Mutating a nanobody against a bacterial EthD domain-containing protein

Target, the EthD domain-containing protein: MSIKTILGYDIVPGVSEEEYEAWLFDVHAPDLLANPHLDKIVFNKVLRPVTQASGGTADVPEGLTFYRIAEMYYADEEAYQRYLAWFDENPLPKDRGPGGRTAFRFYLVTESTTVTR

Starting nanobody, numbered sequentially rather than by an antibody scheme: QLQLQESGPGLVKPSETLSLTCTVSGGSKLKRSSIGGWIRQPPGKGLEWIGHIAHAWIEFYNPSLENRVTISVDTSKNQFSLKLSSVTAADTAVYYCARGDLSRLRYLYFDYRGQGTLVTVSS

Predicted structure:
């Protein structure tokens, strides 16, 4: 069964969106993709929540929004475990990572089932 | 037998940094399936999740504390630690270190928890 991790996050106050995205796409994503057990990353910028039955948006409660939702794809549970072990064996310098930039809100390990037309 | 033991000063002055260490013994070493985290219980209140550090360098902190808290791991000593800066009387609590796996990230339901240590912030 394929595994997908889903991470919600915000940008730490004091870091601009422009600076964050430059780091995310030029430094962090390449560093993550150097891990051979990670198949793909999808970064989802949240456009807007839908809080009304009509599909519109009212004022959003402070705790309901995330800057981004990231999805990371693994072939199966074993690949995910090897992904974790890879970074133990090949640690990234901490100053290249999300510390001081990303405020993680949740991290979910999910099993994916796809339904298509 | 996995055992977790908190250690550190029981008394901390306001504005200083609370520093605790969790030593893991009697079982699996800190590995990719393990997470290390901290929870606390202020007097007369429920448990509050402080944060945890996942094996993959992902650090999660309670948003109310995130600007004051750091969790770190020393794998050579099989230890992880908590630093909480700029403490006030509101930080007085019993502090527990905890361990679980990544599939159970509910801060009230870690698989393993220490006995706890009271830290008092004296005014």
């Amino acid at each position: 069964m394929s595994i997908k991790t889903i991470l919600g996050y915000d940008i730490v106050p004091g870091v601009s969106e422009e600076e964050y995205e430059a780091w995310l796409f030029d430094v962090h994503a390449p560093d993550l993709l150097a891990n051979p057990h990670l198949d793909k990353i999808v970064f989802n910028k949240v456009l807007r929540p839908v809080t009304q039955a009509s599909g519109g948006t009212a004022d959003v409660p402070e705790g309901l929004t995330f800057y981004r939702i990231a999805e990371m794809y693994y072939a199966d549970e074993e690949a995910y475990q090897r992904y974790l072990a890879w970074f133990d064996e090949n640690p990234l310098p901490k100053d290249r990572g999300p510390g001081g930039r990303t405020a993680f809100r949740f991290y979910l390990v999910t099993e994916s089932t796809t339904v298509t037309r | 037998q996995l055992q977790l033991q908190e250690s550190g000063p029981g008394l901390v002055k306001p504005s200083e940094t609370l520093s605790l260490t969790c030593t893991v013994s009697g079982g699996s070493k800190l590995k990719r399936s393990s997470i290390g985290g901290w929870i606390r219980q202020p007097p007369g209140k429920g448990l509050e999740w402080i944060g945890h550090i996942a094996h993959a360098w992902i650090e999660f902190y309670n948003p109310s504390l995130e600007n004051r808290v750091t969790i770190s791991v020393d794998t050579s000593k099989n230890q992880f630690s908590l630093k909480l800066s700029s403490v006030t009387a509101a930080d007085t609590a019993v502090y527990y270190c905890a361990r679980g796996d990544l599939s159970r990230l509910r801060y009230l339901y870690f698989d393993y928890r220490g006995q706890g240590t009271l830290v008092t912030v004296s005014s």

Every structure and binding outcome here is a computed prediction, and nothing has been measured.

1. Introducing R32F is predicted to raise binding to the target. The starting nanobody cannot be placed reliably, whereas the mutant docks with its CDR1 F32 against target L84 and F87 and forms a backbone hydrogen bond with target D88. A phenyl ring probably suits this hydrophobic helix face better than a charged arginine does. The mutant becomes the template, the best design so far, on which the next round builds.

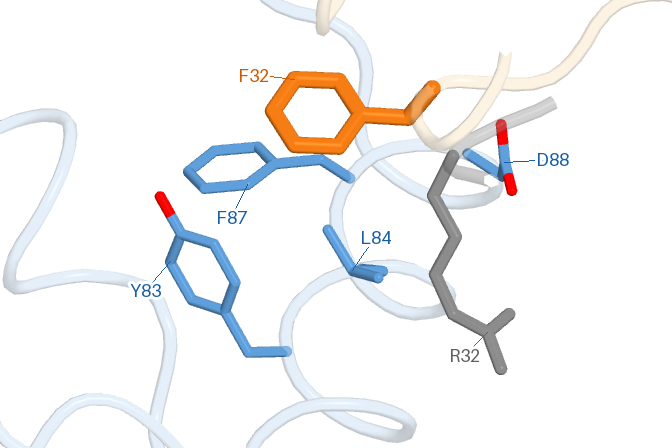
R32F near target Y83, L84, F87 and D88, with the old binder laid onto the new pose, the old side chain gray, the new one orange and target residues blue. Each close-up shows one of several predicted models, with close polar atoms joined by dashes; some don't hold up in repeat predictions, and the text doesn't count them.

2. The sequence containing L105I is predicted to bind about as tightly as the template. Neither isomer at this CDR3 position keeps a steady hold on the target, which may be why the change in branching matters little. A backbone hydrogen bond appears between binder V73 and target K94 without evident benefit, and the template keeps L105.

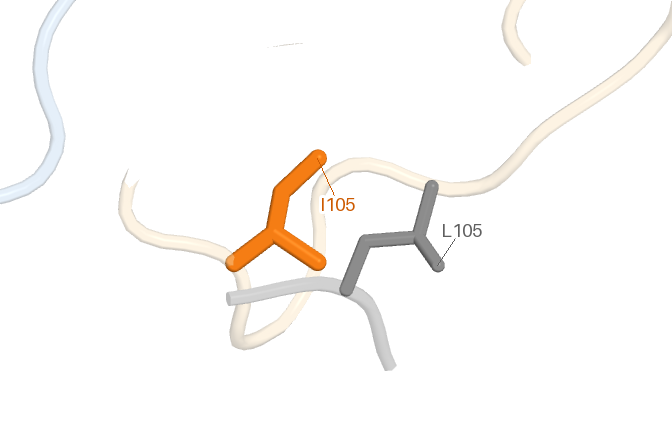
L105I in the binder, with no target residue near enough to draw.

3. The bottom line on F32Y/S33D is poorer predicted binding. In the template, both CDR1 residues lean on target L84, and binder F32 also engages target F87 and D88. The mutant has no dependable pose. An added hydroxyl may be awkward on the hydrophobic patch, or the aspartate may repel target D88, but the two effects cannot be separated. Both mutations are dropped.

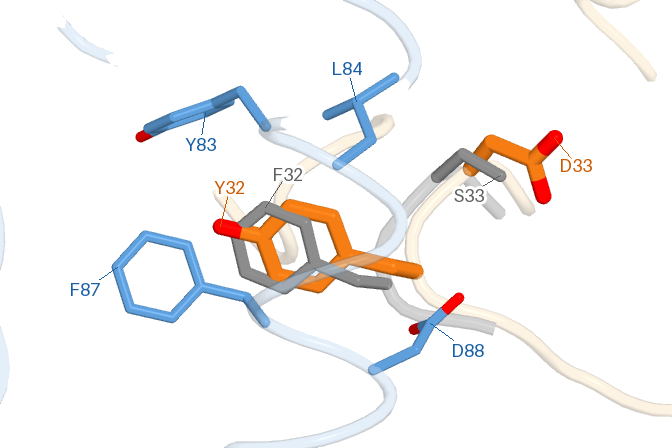
F32Y/S33D with target Y83, L84, F87 and D88.

4. If E59D/F60P is made, binding is expected to be far poorer. In CDR2, binder E59 only grazes target G99 and F104, while binder F60 lies along the target strand from F104 to Y107. The mutant no longer docks convincingly. Proline removes the aromatic ring and constrains the backbone, making it the likelier culprit, though it is not tested alone. The template stands.

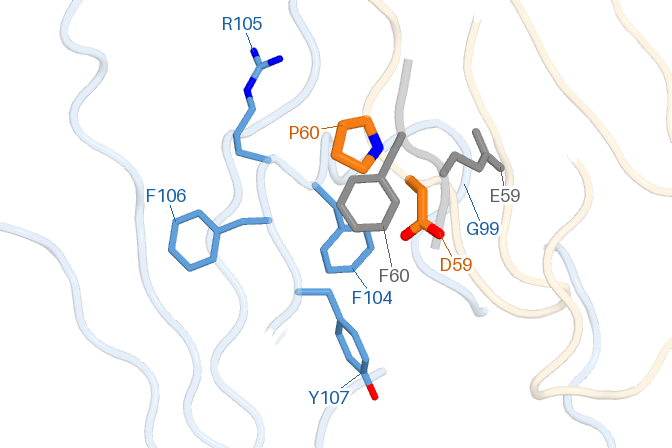
E59D/F60P with target G99, F104, R105, F106 and Y107.

5. Taken on its own, S33Y appears to disfavor binding in the model. The small CDR1 serine rests on target L84, and tyrosine keeps that contact while also reaching target D88. The contacts do not explain the decline, although a bulky ring may be hard to accommodate beside the helix. Touching more of the target is not automatically a gain, and binder S33 stays.

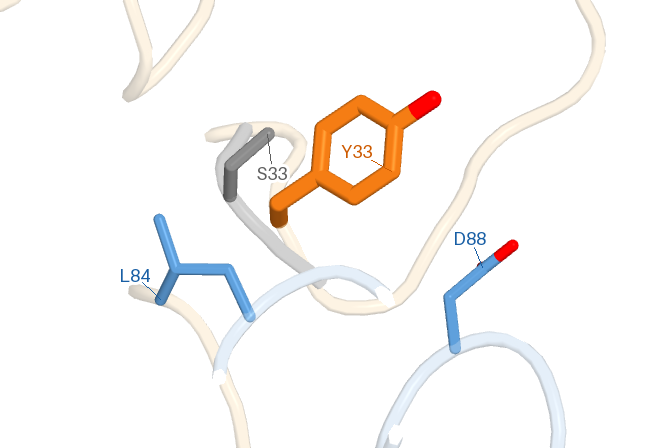
S33Y with target L84 and D88.

6. If W57V/F60Y is introduced, the predicted verdict is severe impairment. Binder W57 in CDR2 spans target H28, L32, F87, L92 and P98, and binder F60 covers the target F104 to Y107 strand. After the mutations, the nanobody's placement is uncertain. Valine is probably too small for that broad, mostly nonpolar site, though the new hydroxyl at binder position 60 could also contribute. Neither mutation is kept.

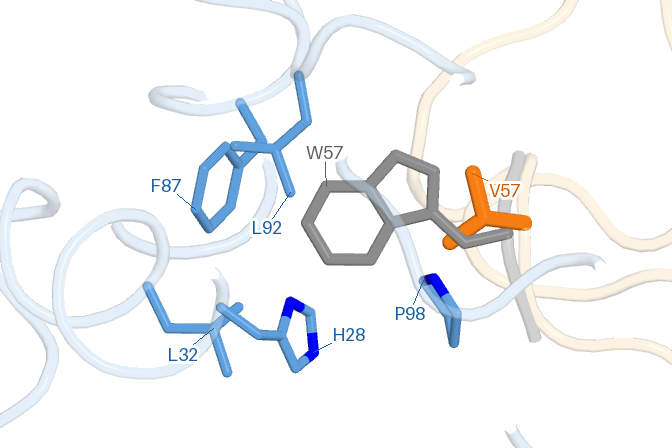
W57V with target H28, L32, F87, L92 and P98.

7. Introducing I58T is predicted to lower binding. The CDR2 isoleucine sits against target F104 and Y107, while the smaller, more polar threonine retains only the former. The pose also shifts: binder H55 gains packing and a hydrogen bond with target Y83, but binder W57 comes away from target H28, L92 and P98. This suggests that isoleucine helps seat the neighboring tryptophan, and the template retains it.

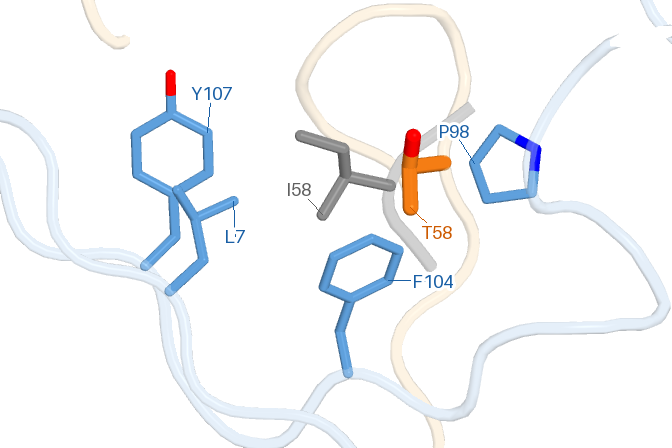
I58T with target L7, P98, F104 and Y107.

8. The sequence containing S33N/S103N is predicted to bind more loosely. Binder position 33 still meets target L84, but position 103 in CDR3 loses its light touch on target Q81 and L84. Elsewhere, binder E59 gains a salt bridge to target K94, while binder H55 loses its hydrogen bond and packing with target Y107. The larger amides may nudge the loops into a poorer fit, but neither can be blamed individually. The pair is discarded.

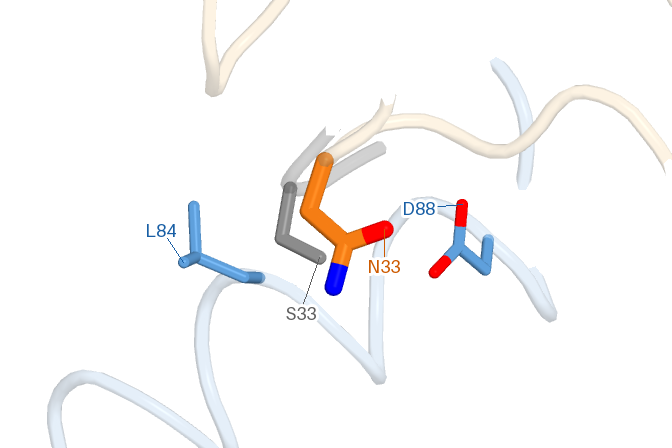
S33N with target L84 and D88.

9. For K31R/H55D, the bottom line is that predicted binding is essentially unaffected. Arginine at CDR1 position 31 lies against target D88 as lysine does, preserving the positive charge. Aspartate at CDR2 position 55 reproduces the histidine's hydrogen bond and packing with target Y107. Equivalent contacts plausibly account for the tie, and the template is unchanged.

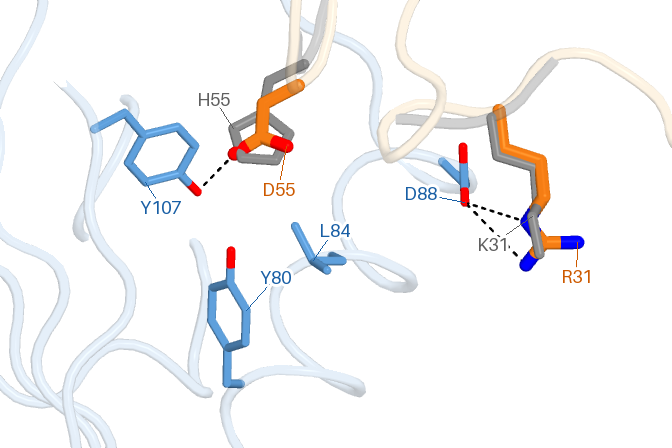
K31R/H55D with target Y80, L84, D88 and Y107.

10. If F60I/L105I is made, binding is expected to be better. Binder I60 covers the same target strand, F104 to Y107, as phenylalanine does, so an aromatic ring is not required there. Binder I105 reaches target E77, where leucine has no lasting contact. Binder F32 also picks up target Y83, and binder A54 picks up target Y107. Since L105I alone is neutral in round 2, the gain probably comes from F60I or from the combination. Both enter the template.

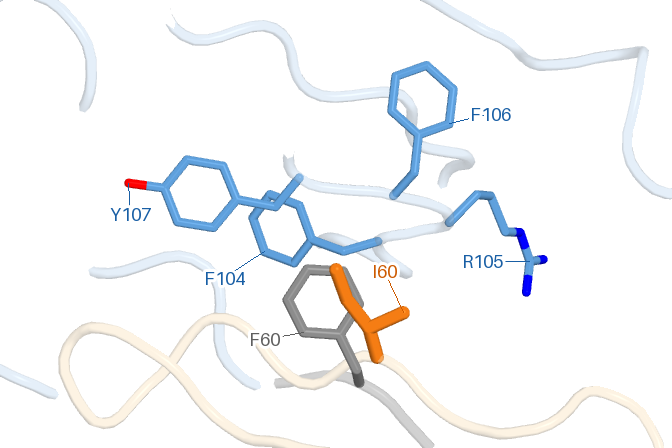
F60I with target F104, R105, F106 and Y107.

11. On its own, Y109F appears binding-neutral in the prediction. The CDR3 tyrosine merely brushes target Y107, and phenylalanine makes no persistent contact. The hydroxyl seems to add little at this fringe of the interface, and the mutation is not carried forward.

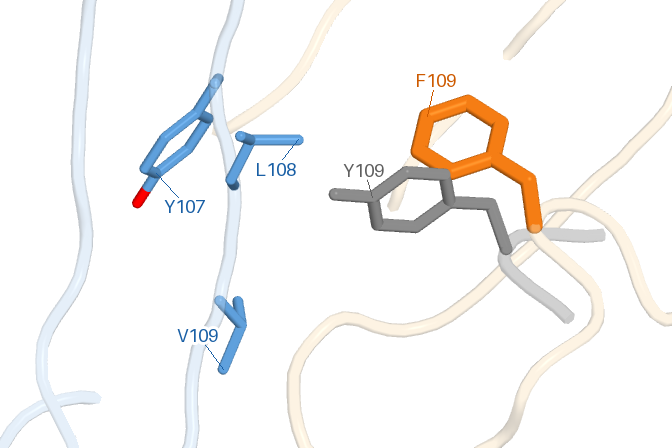
Y109F with target Y107, L108 and V109.

12. If L108P is introduced into the binder, the computed verdict is improvement. Neither leucine nor proline at this CDR3 position stays in contact with the target, but binder L102 gains a backbone hydrogen bond with target Y80. Proline limits backbone rotation, so it may favor a loop shape that presents other residues well. P108 joins the template.

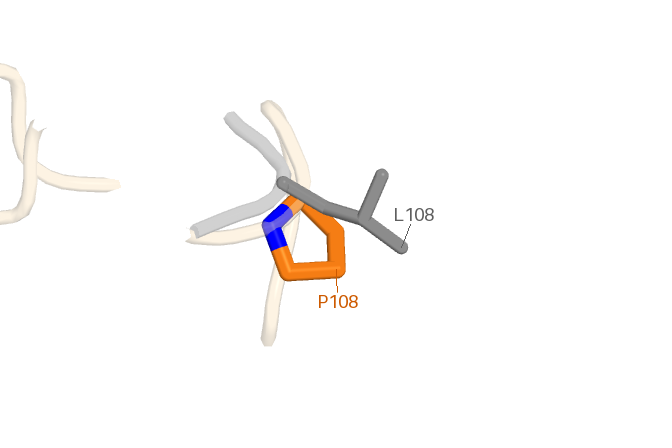
L108P in the binder, with no target residue within drawing range.

13. Introducing Y107G/Y109L into the binder's CDR3 is predicted to raise binding. Binder Y107 has no stable partner on the target, and binder Y109 only skims target Y107. Neither replacement makes a steady contact, and binder A54 loses its packing against target Y107, so the contacts leave the gain unexplained. Shedding bulky rings around the proline might let the loop settle more easily. The two mutations go into the template together.

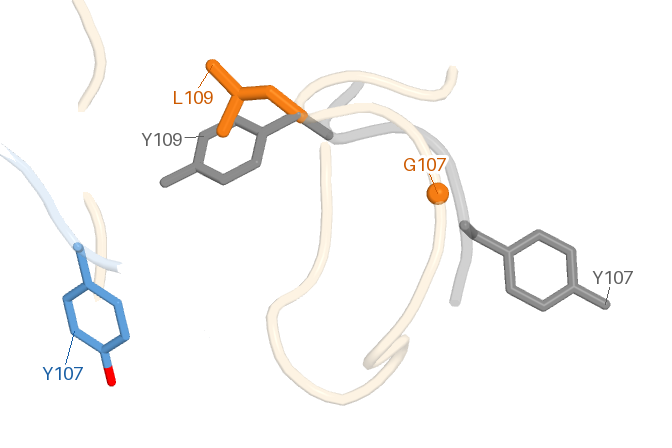
Binder Y107G/Y109L with target Y107.

14. The sequence containing R106N is modelled as binding with much the same tightness. The CDR3 arginine forms a salt bridge with target E111, whereas asparagine finds no regular partner, and binder K31 also slips off target D88. Salt bridges can be worth little overall because both charges give up favorable interactions with water, which may apply here. The template keeps R106.

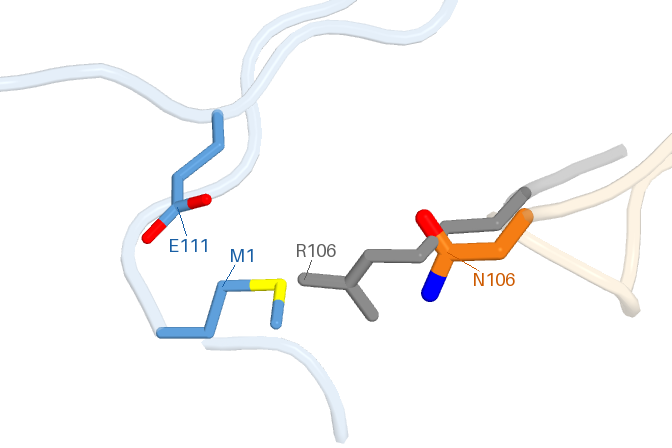
R106N with target M1 and E111.

15. The bottom line on H55G is improved predicted binding. Glycine gives up the CDR2 histidine's hydrogen bond and packing with target Y107 and has no steady contact itself. Its neighbors gain, however: binder A54 returns to target Y107, binder W57 meets target L32, and binder I58 reaches target L7. Removing the side chain probably gives the loop the room or flexibility to settle onto the hydrophobic surface, and that packing may outweigh the lost bond. G55 is carried forward.

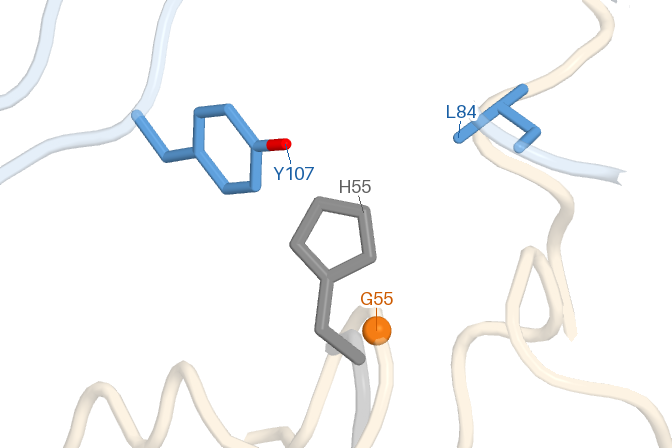
H55G with target L84 and Y107.

16. If I105M is made, binding is expected to be comparable. By now the CDR3 isoleucine touches target E77, Y80 and V109. Methionine keeps the first two and exchanges target V109 for target I3. This looks like an even trade of nonpolar contacts, and I105 remains in the template.

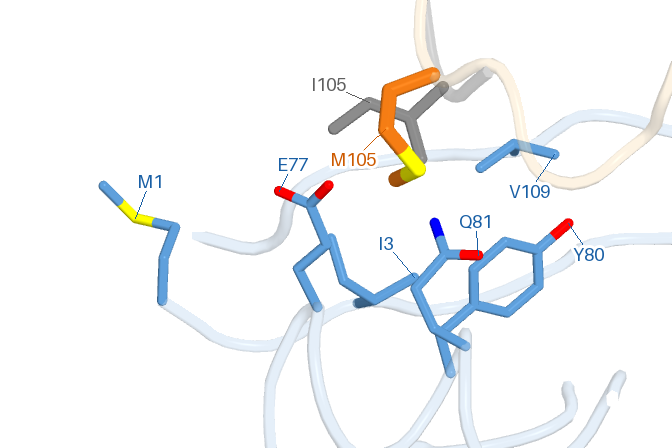
I105M with target M1, I3, E77, Y80, Q81 and V109.

17. Taken alone, L102F appears to disfavor binding in the prediction. Either residue at this CDR3 position rests against target L84 and Y107 and keeps the backbone hydrogen bond with target Y80. Binder A54 loses target Y107, but that also happens in the favorable round 13, so it is not a sufficient explanation. The larger, rigid ring may crowd a space that leucine fits, and the template keeps L102.

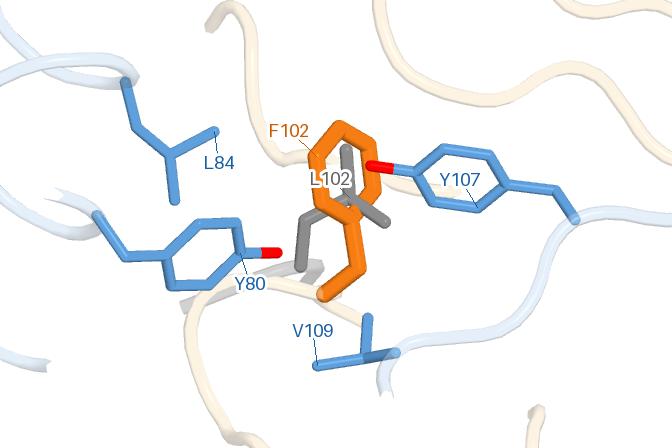
L102F with target Y80, L84, Y107 and V109.

18. If K31S is introduced, the predicted verdict is no real change. In this template the CDR1 lysine makes only glancing contact with target D88, and serine does the same. A positive charge therefore seems dispensable here despite the nearby acid. The mutation is not adopted.

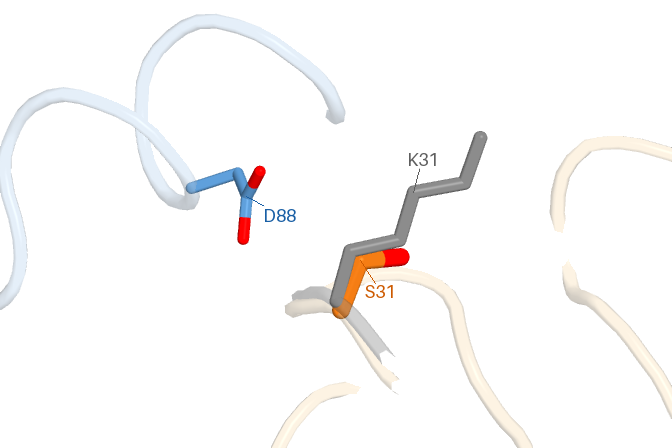
K31S with target D88.

The best design is the template from round 15, which carries R32F/H55G/F60I/L105I/Y107G/L108P/Y109L. Its interface is confidently modelled, and it is predicted to bind far better than the starting nanobody.

Final sequence: QLQLQESGPGLVKPSETLSLTCTVSGGSKLKFSSIGGWIRQPPGKGLEWIGHIAGAWIEIYNPSLENRVTISVDTSKNQFSLKLSSVTAADTAVYYCARGDLSRIRGPLFDYRGQGTLVTVSS

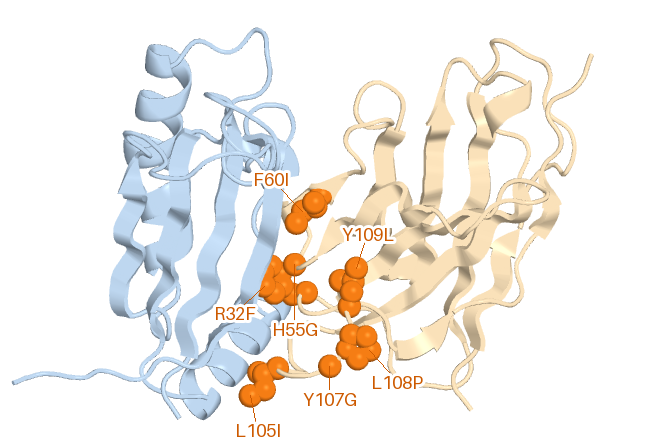
The whole final complex, with the target pale blue, the binder pale orange and the side chains that differ from the start as orange spheres.

For this target, the predictions favor well-fitted hydrophobic side chains from all three CDRs. Binder F32 covers the target helix at L84, F87 and D88, with a small serine beside it at position 33. In CDR2, the large ring of W57 spans target H28, L32, L92, G97 and P98, while the branched I58 and I60 cover the target strand from F104 to Y107. In CDR3, L102 fits against target L84 and Y107, and position 105 accepts isoleucine or methionine near target E77 and Y80.

Around those anchors, the predictions favor residues that probably help shape the loops: binder G55, P108 and the G107/L109 pair. Binder F32, L102 and S103 add backbone hydrogen bonds with target D88, Y80 and Q81, respectively. Charge at binder positions 31 and 106 looks optional, and the salt bridge from framework E66 to target R105 is untested.

The binder mutations to avoid, according to the predictions, are a bulky aromatic at position 33 or 102 and the smaller, polar threonine at 58. F32Y/S33D and S33N/S103N are disfavored as pairs. The largest predicted losses come from E59D/F60P and W57V/F60Y, both of which alter the hydrophobic face of CDR2.